The target is the beta-barrel assembly-enhancing protease from Archaea: MAMSTNETRGNEAFKKALRLLSSEGLNGAMMVVERELENNPESWEAWSAKADILYFQGKYETALQCCETALSQNPDNALTFNIKGNILYKLGRYKEAIECYDRAIELEPLLVRAWYNKKLASELQLKRSSPTVRYLSSRESRKSKR

The starting antibody Fv, with each chain numbered sequentially, is: VH: QVQLQESGPGLVKPSETLSLTCTVSGFSISIYGWHWVRQAPGKGLEWLGVITSNGEALYNTPFTSRLTISVDTSKNQFSLKLSSVTAADTAVYYCARGSGTSFAHWGQGTLVTVSS VL: EIVLTQSPDFQSVTPKEKVTITCRASQSIFNNVHWYQQKPDQSPKLLIKHASTLVSGIPSRFSGSGSGTDFTLTINSLEAEDAATYYCQQNPHPQATFGQGTKLEIK

Structure prediction before any mutation:
């Protein structure tokens, strides 16, 4: 039952950043992540956490760049693909968001939030392709799980 | 290049436990979803469940009380156990890898007959 | 629970003709339908993913269409080797569901 040391280490840094969001706010979480990146600029977990924090700050283009950096270092991380999908969804790029959610689902089919996010993006993508058919309530389309 | 191969007993007595193993070669089991699907003679395909390498599993609702799927990452294998079998559990059992939301990679299948 | 209903259950078909098989979902599944071919004593083979995307290596006589609840698999010029059972599949959640199958036989 041995896990890779890299995988265990990375998961703990990511989990720490998420806990800090609830207790210290976005600035505190960002300080931790930035310090990790100063010490380990190749940490895909830290780049993914930075992307998530930037996403909550509404800095979507910068968040997207951080996702790309994280994926260049670990292309098999489902959570990063889900975060990238969320960013693309906020940018209105639903087709690309769906592709990211599909990749997350392929890598981790039990990541339930990726399935929910794909459903939401698919509804908006279908609506855009059929402008006379289904106008969804804007309230339904606003809920996105990370 | 990716190959999946089912193995296990082809005959199981009623009320006993059906046990199968899928051996994966040409690819690591450490990512993706690993599925079991079965097909009773003359019938359609029935999805049984999925497991990921961290041991998390999801089962089709009718099977939640009888089905256990497990994974052994050191052997690159995942397994199925179905308890309290009856003749209705006679089927060809397939293992498959998830490919997005579809199944592009399947084992050859193995027939398991439940008979006294 | 989303049920997939295929039509017809069985069809006797003539080579070189166009064949259509339908799959209807009990609720909208957008384009999340996949099509499989299964020949006797073989594993299922993925033909089409996401309603209309032909899988690499599958003959171009196969095509798929539809969105929402109604989906169609089309074989434009049937070959004798296409005699098989065809399944649609979806998973709006991690659980996967197959249609009951459509068996094609050559007249």
């Amino acid at each position: 039952m041995a896990m890779s040391t890299n995988e265990t280490r990375g998961n703990e840094a990511f989990k720490k950043a998420l806990r800090l969001l609830s207790s210290e706010g976005l600035n505190g979480a960002m300080m931790v992540v930035e310090r990790e990146l100063e010490n380990n600029p190749e940490s895909w977990e830290a780049w993914s956490a930075k992307a998530d924090i930037l996403y909550f700050q509404g800095k979507y283009e910068t968040a997207l760049q951080c996702c790309e950096t994280a994926l260049s270092q670990n292309p098999d991380n489902a959570l990063t693909f889900n975060i990238k999908g969320n960013i693309l969804y906020k940018l209105g790029r639903y087709k690309e968001a769906i592709e990211c959610y599909d990749r997350a689902i392929e890598l981790e089919p039990l990541l339930v939030r990726a399935w929910y996010n794909k459903k939401l993006a698919s509804e908006l993508q279908l609506k855009r392709s059929s402008p006379t058919v289904r106008y969804l309530s804007s309230r339904e389309s606003r809920k996105s799980k990370r | 290049q990716v190959q999946l191969q089912e193995s296990g007993p082809g005959l199981v007595k009623p009320s006993e436990t059906l046990s199968l193993t899928c051996t994966v070669s040409g690819f690591s089991i450490s990512i993706y979803g690993w599925h079991w699907v079965r097909q009773a003679p003359g019938k359609g395909l029935e999805w049984l469940g999925v497991i990921t390498s961290n041991g998390e599993a999801l089962y089709n609702t009718p099977f939640t009380s009888r089905l256990t799927i497990s994974v052994d990452t050191s052997k690159n294998q995942f397994s199925l156990k179905l308890s309290s079998v009856t003749a209705a559990d006679t089927a060809v059992y397939y293992c498959a890898r998830g490919s997005g939301t579809s199944f592009a990679h399947w084992g050859q299948g193995t027939l398991v007959t439940v008979s006294s | 629970e989303i049920v997939l209903t295929q039509s017809p259950d069985f069809q006797s078909v003539t080579p070189k003709e166009k064949v259509t098989i339908t799959c209807r979902a009990s609720q909208s599944i957008f384009n999340n339908v996949h099509w499989y071919q299964q020949k006797p004593d073989q594993s299922p083979k993925l033909l089409i993913k996401h309603a209309s995307t032909l899988v690499s290596g599958i003959p171009s006589r196969f095509s798929g269409s539809g969105s929402g609840t109604d989906f169609t698999l089309t074989i434009n010029s049937l070959e004798a080797e296409d005699a098989a059972t065809y399944y649609c599949q979806q998973n709006p959640h991690p659980q996967a569901t197959f249609g009951q199958g459509t068996k094609l036989e050559i007249k």

All structures and binding effects described here are predicted by computation, and none has been measured in a laboratory.

Light-chain Asn91 rests against target Trp115. What does changing Asn91 to Gly do? The variant comes out far behind the starting design in the prediction, and the model cannot place it reliably on the target. Losing the side chain may remove support or loosen the loop in this particular sequence. The starting design remains the parent, the best so far and the basis for the next trial.

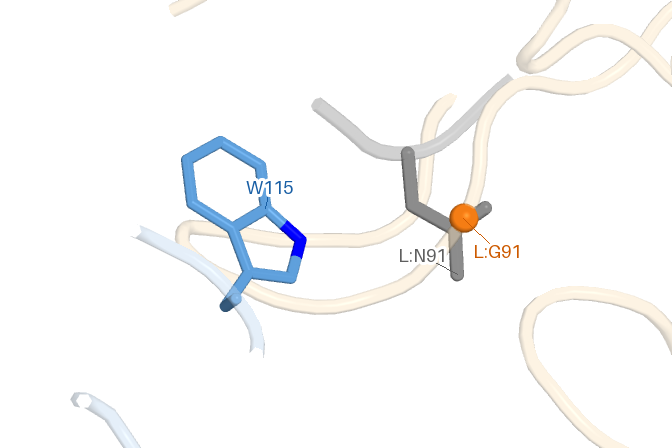
Light-chain Asn91 to Gly beside target Trp115, with the old side chain in gray, the new in orange and the target in blue. Each close-up shows one of several predicted models, with close polar atoms joined by dashes; the description keeps to bonds found in a majority of the models.

Light-chain Pro92 only grazes target Trp115. How does Pro92 to Leu fare? It comes out ahead in the prediction and becomes the parent. Leu92 still only grazes that tryptophan, but heavy-chain Glu56 now packs against target Leu110, and light-chain Phe30 against target Leu126. The benefit may be indirect, with the removal of a rigid proline letting the antibody settle differently.

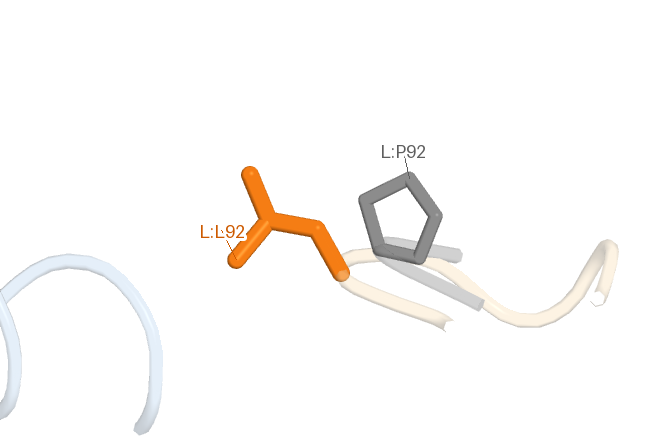
Light-chain Pro92 to Leu, with no target residue near enough to be drawn.

Heavy-chain Thr52 lies against Pro109 and Leu110 in a target loop. What follows from Thr52 to Lys? The prediction hardly moves, so Thr52 stays. The lysine keeps that packing and forms a salt bridge with target Glu108, while light-chain Leu92 meets target Lys119. An exposed salt bridge may gain little because water already accommodates both charges.

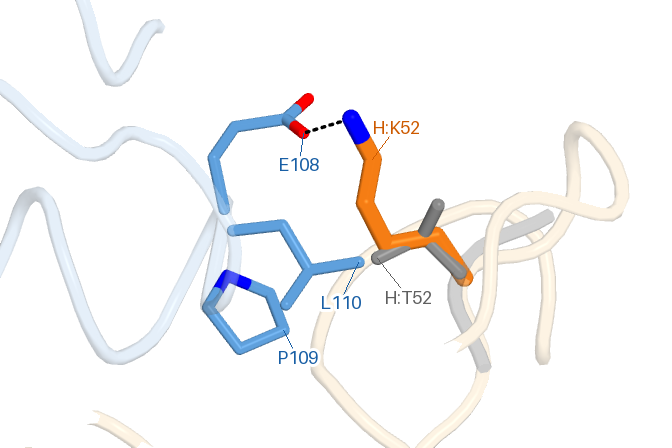
Heavy-chain Thr52 to Lys, with target Glu108, Pro109 and Leu110.

Heavy-chain Glu56 leans on target Leu110. Does Glu56 to Gln change anything? By the model, the variant is about as likely to bind as the parent, and it is not kept. Gln56 only brushes the leucine, suggesting that neither this packing nor the negative charge contributes much.

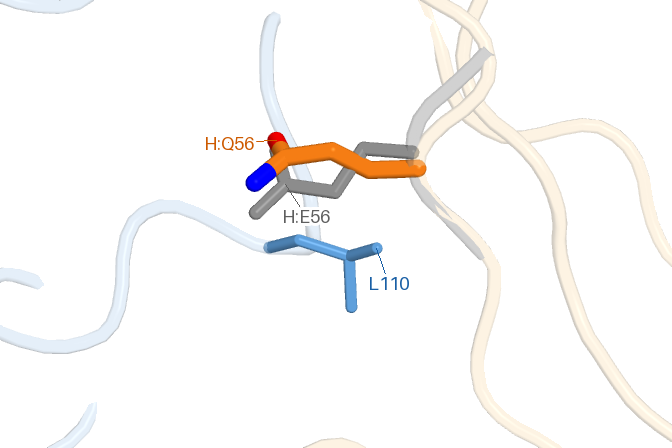
Heavy-chain Glu56 to Gln, next to target Leu110.

Light-chain His93, in CDR-L3, has only marginal contact with target Trp115. What happens with His93 to Pro? The design falls far behind in the prediction and is dropped. No dependable bound structure emerges. Proline restricts the backbone and lacks an amide hydrogen, so it may distort the loop here.

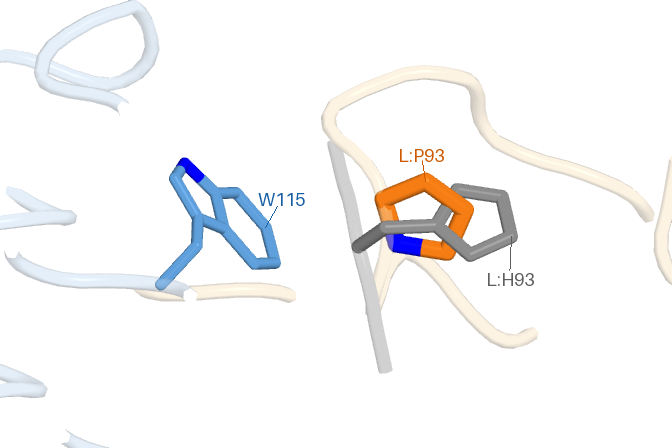
Light-chain His93 to Pro, near target Trp115.

Heavy-chain Ala57 skims target Leu110, and light-chain Asn31 has no lasting target contact. How do Ala57 to Thr and Asn31 to Phe perform together? The model finds this variant more likely to bind, and both replacements enter the parent. Thr57 remains peripheral, while Phe31 packs against Gln125 and Leu126 on a target helix. Heavy-chain Thr101 gains hydrogen bonds to target Asp102, and heavy-chain Glu56 loses its packing on target Leu110. The new aromatic contact is a plausible cause, but the trial does not separate the two replacements.

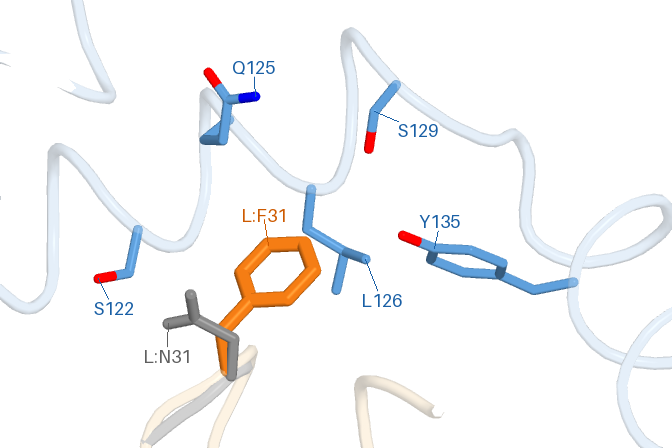
Light-chain Asn31 to Phe, with the old binder laid onto the new pose near target Ser122, Gln125, Leu126, Ser129 and Tyr135.

Heavy-chain Glu56 now scarcely reaches target Leu110. What comes of shortening Glu56 to Asp? The result is level with the parent in the prediction, and Glu56 is retained. Asp56 is similarly remote from the leucine. The hydrogen bonds from heavy-chain Thr101 to target Asp102 disappear, which suggests they are dispensable.

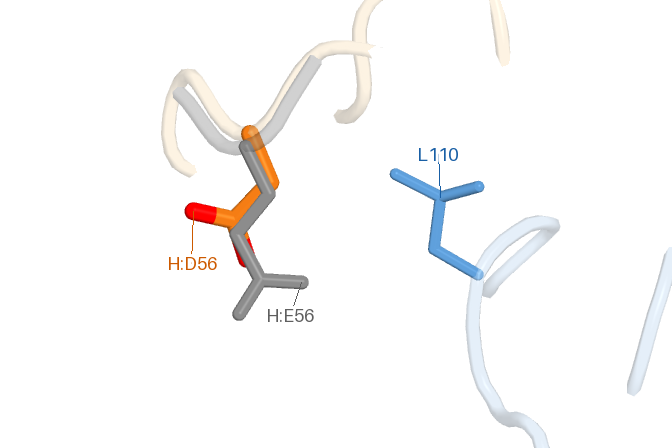
Heavy-chain Glu56 to Asp, beside target Leu110.

Heavy-chain Leu58 contacts target Leu110, while light-chain Phe30 lies along target Lys119, Ser122 and Glu123. What is the effect of Leu58 to Tyr with Phe30 to Tyr? Predicted binding is essentially unchanged, and neither is carried forward. Both tyrosines preserve the earlier contacts, and Tyr30 also reaches target Leu126. These sites seem to need a packing surface that either the old or the new residues can supply.

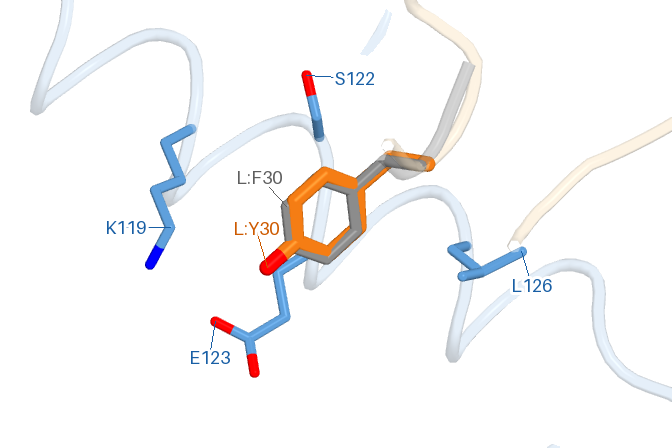
Light-chain Phe30 to Tyr, with target Lys119, Ser122, Glu123 and Leu126.

Heavy-chain Gly100 hydrogen-bonds through its backbone to target Glu106, and light-chain Ser28 lightly touches target Leu126. Where do Gly100 to Tyr and Ser28 to Val leave the design? It is far less likely to bind, by the model, and the parent stands. The complex cannot be modelled with confidence. A bulky ring probably does not fit where glycine brings CDR-H3 close to the target, although a contribution from Val28 cannot be excluded.

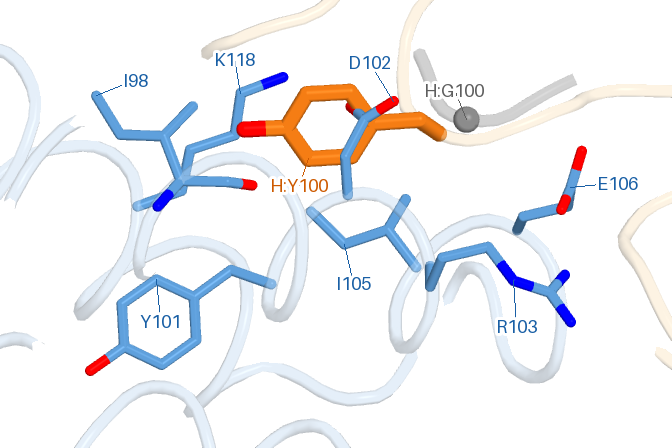
Heavy-chain Gly100 to Tyr, laid onto the parent's pose among target residues including Asp102, Ile105, Glu106 and Lys118.

Light-chain His50 packs against target Asp102 and hydrogen-bonds to it and to target Lys118. How does His50 to Lys compare? The two are roughly tied in the prediction, so His50 stays. Lys50 forms salt bridges with target Glu99 and Asp102 but has no bond to target Lys118. Heavy-chain Thr101 also loses its bonds to target Asp102 and its packing on target Lys118, so gains and losses may cancel.

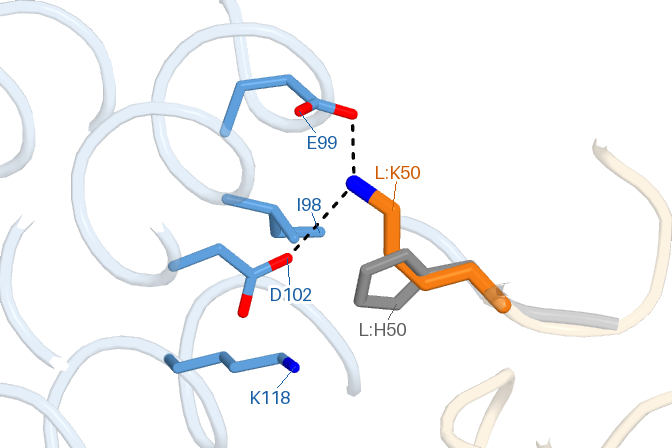
Light-chain His50 to Lys, with target Ile98, Glu99, Asp102 and Lys118.

Heavy-chain Thr101 nestles against target Ile105, Trp115 and Lys118, and hydrogen-bonds to target Asp102 and Lys118. What does Thr101 to Met bring? It puts the design far behind in the prediction and is discarded. Met101 makes only glancing contact with target Asp102 and Lys118. Heavy-chain Gly100 loses its bond to target Glu106, and heavy-chain Val50 its packing on target Pro109. A longer side chain with no hydroxyl apparently suits this snug, partly polar site poorly.

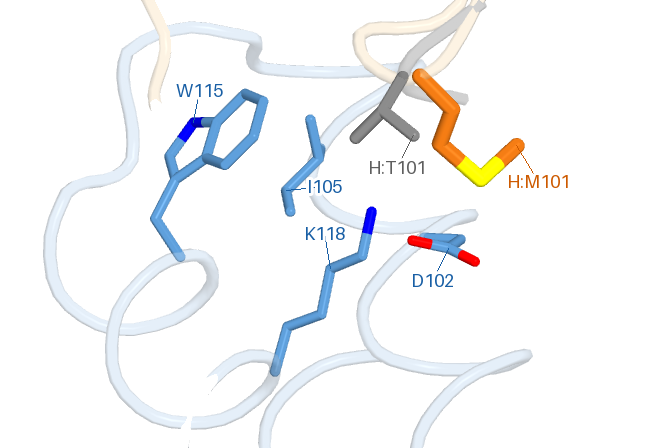
Heavy-chain Thr101 to Met, among target Asp102, Ile105, Trp115 and Lys118.

Light-chain Asn91 still sits against target Trp115. What about Asn91 to Ser? The model sees little difference, and the parent is unchanged. Ser91 only brushes target Trp115 and Lys118, so the asparagine's packing appears unnecessary in this parent.

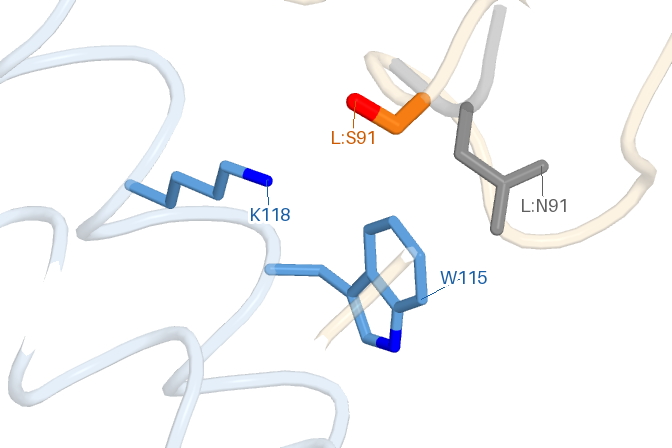
Light-chain Asn91 to Ser, near target Trp115 and Lys118.

At the same contact with target Trp115, how does light-chain Asn91 to Arg do? Binding becomes far less likely, by the model, and the replacement is set aside. There is no reliable bound arrangement to inspect. Arginine may be too large for the space, and its charge may be unwelcome near target Lys118.

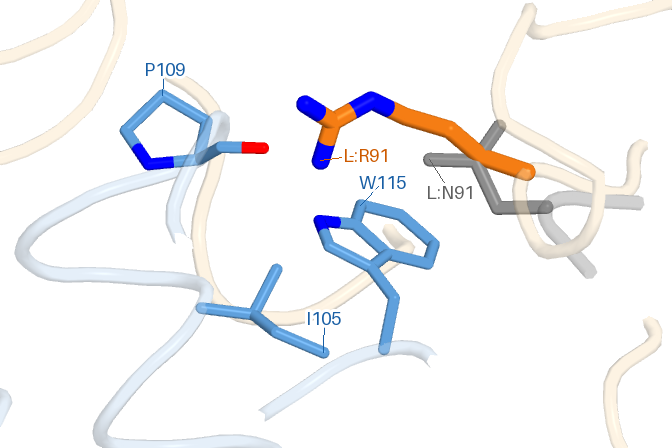
Light-chain Asn91 to Arg, laid onto the parent's pose beside target Ile105, Pro109 and Trp115.

What does light-chain Asn91 to Gly do in the current parent, where the asparagine also packs against target Trp115? This time it comes out ahead in the prediction and is carried forward. The Gly91 backbone hydrogen-bonds to target Lys118, and light-chain Asn32 gains a bond to target Ser122. Meanwhile, light-chain His50 loses its bond to target Lys118, and heavy-chain Thr101 its bonds to target Asp102. Since the first trial, the parent has acquired light-chain Leu92 and Phe31 and heavy-chain Thr57. Having leucine instead of proline next door may let glycine turn its backbone toward the lysine, though no trial isolates that explanation.

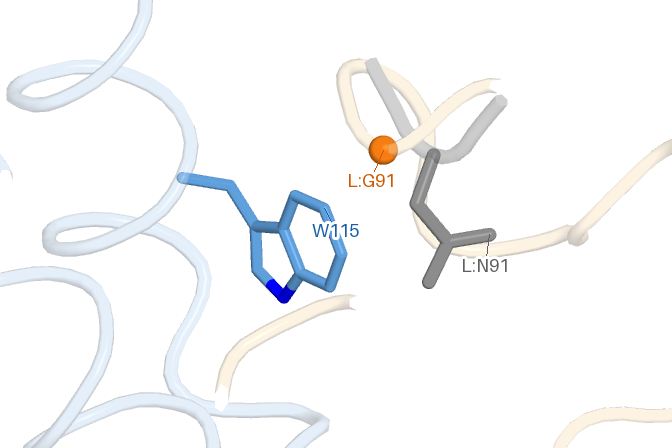
Light-chain Asn91 to Gly, shown with target Trp115.

Light-chain His93 remains at the fringe of target Trp115. With Gly91 in the same loop, how does His93 to Pro turn out? It again lands far behind in the prediction, and His93 stays. Pro93 hardly contacts the tryptophan, and the backbone bonds from light-chain Gly91 to target Lys118 and heavy-chain Gly100 to target Glu106 vanish. New contacts from light-chain Phe30 to target Lys119 and light-chain His50 to target Lys118 do not compensate. Altered loop shape is again the likely cause.

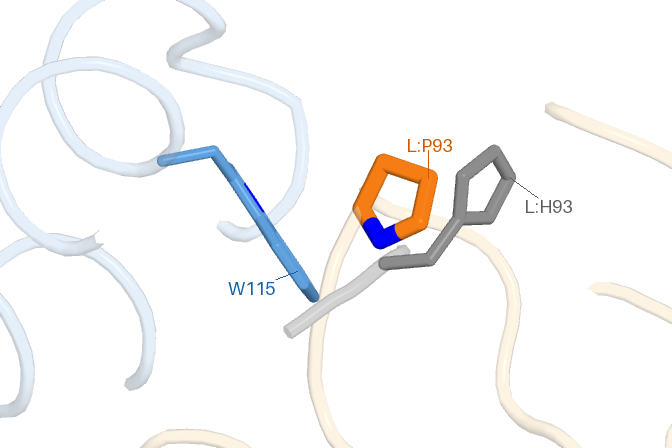
Light-chain His93 to Pro, alongside target Trp115.

Starting from that same faint contact with target Trp115, what does light-chain His93 to Gln give? The variant runs even with the parent in the prediction and is not adopted. Gln93 touches the tryptophan just as lightly, supporting the idea that proline's effect comes from its backbone rather than from losing histidine.

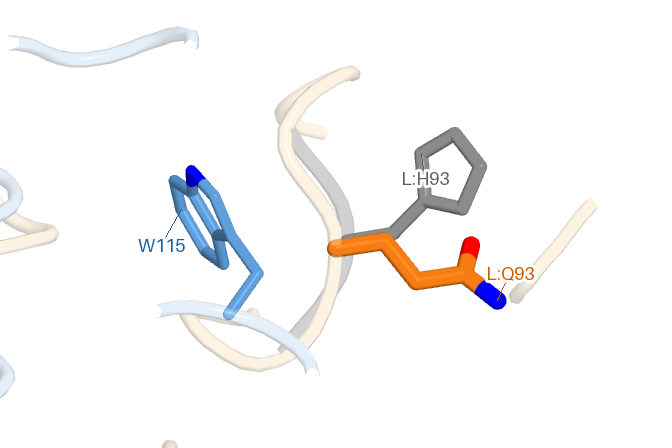
Light-chain His93 to Gln, near target Trp115.

Heavy-chain Val50 packs against target Pro109, and light-chain Leu92 against target Lys119. What results from Val50 to Met with Leu92 to Phe? The pair comes out behind in the prediction, and neither is kept. Both contacts persist, and Met50 also reaches target Leu110. Target Asp102 gains hydrogen bonds from heavy-chain Thr101 and packing from light-chain His50. However, heavy-chain Tyr32 and Thr101 lose their packing on target Leu107 and Lys118, respectively, and light-chain Asn32 loses its bond to target Ser122. Extra bulk at either position may shift the fit.

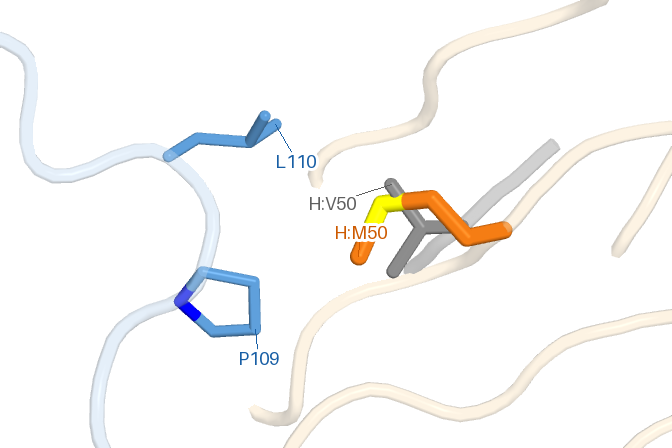
Heavy-chain Val50 to Met, with target Pro109 and Leu110.

The best design overall combines heavy-chain Ala57 to Thr with light-chain Asn31 to Phe, Asn91 to Gly and Pro92 to Leu. It comes out far ahead of the start in the prediction, with moderate confidence in its modelled interface.

Its sequence is: VH: QVQLQESGPGLVKPSETLSLTCTVSGFSISIYGWHWVRQAPGKGLEWLGVITSNGETLYNTPFTSRLTISVDTSKNQFSLKLSSVTAADTAVYYCARGSGTSFAHWGQGTLVTVSS VL: EIVLTQSPDFQSVTPKEKVTITCRASQSIFFNVHWYQQKPDQSPKLLIKHASTLVSGIPSRFSGSGSGTDFTLTINSLEAEDAATYYCQQGLHPQATFGQGTKLEIK

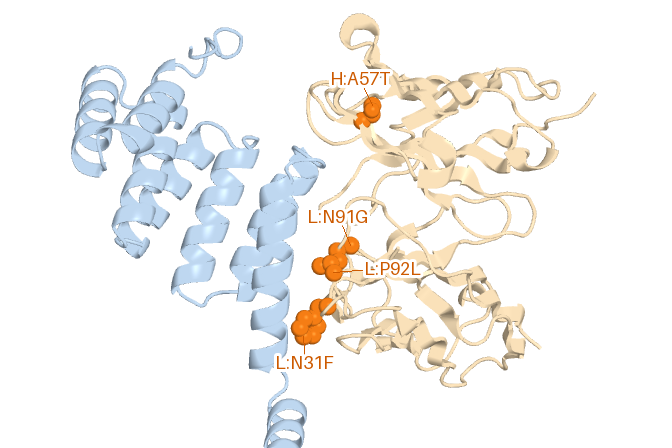
The whole final complex, with the target in pale blue, the binder in pale orange and side chains that differ from the start as orange spheres.

Against this target, the predictions favor small residues at the center of the interface. Heavy-chain Gly100 offers its backbone to target Glu106, and heavy-chain Thr101 combines compact packing on target Ile105 and Trp115 with a hydrogen bond to target Lys118. Light-chain Gly91 also bonds to that lysine, but is favored only with the other retained replacements present. Polar partners surround this center: light-chain Asn32 for target Lys118 and Ser122, light-chain His50 for target Asp102, and heavy-chain Arg97 and Ser53 for target Glu106 and Glu108, respectively.

On either side, the predictions favor nonpolar packing surfaces. Heavy-chain Tyr32, Val50, Thr52 and Leu58 cover the target stretch from Glu106 to Leu110, while light-chain Phe30, Phe31, Leu92 and Pro94 follow the target's helical face from Trp115 to Leu126. Added salt bridges bring no clear predicted gain. The model disfavors proline at light-chain 93, arginine at light-chain 91 and methionine at heavy-chain 101. Paired replacements also suggest, less certainly, avoiding extra bulk at heavy-chain 100 and at heavy-chain 50 together with light-chain 92.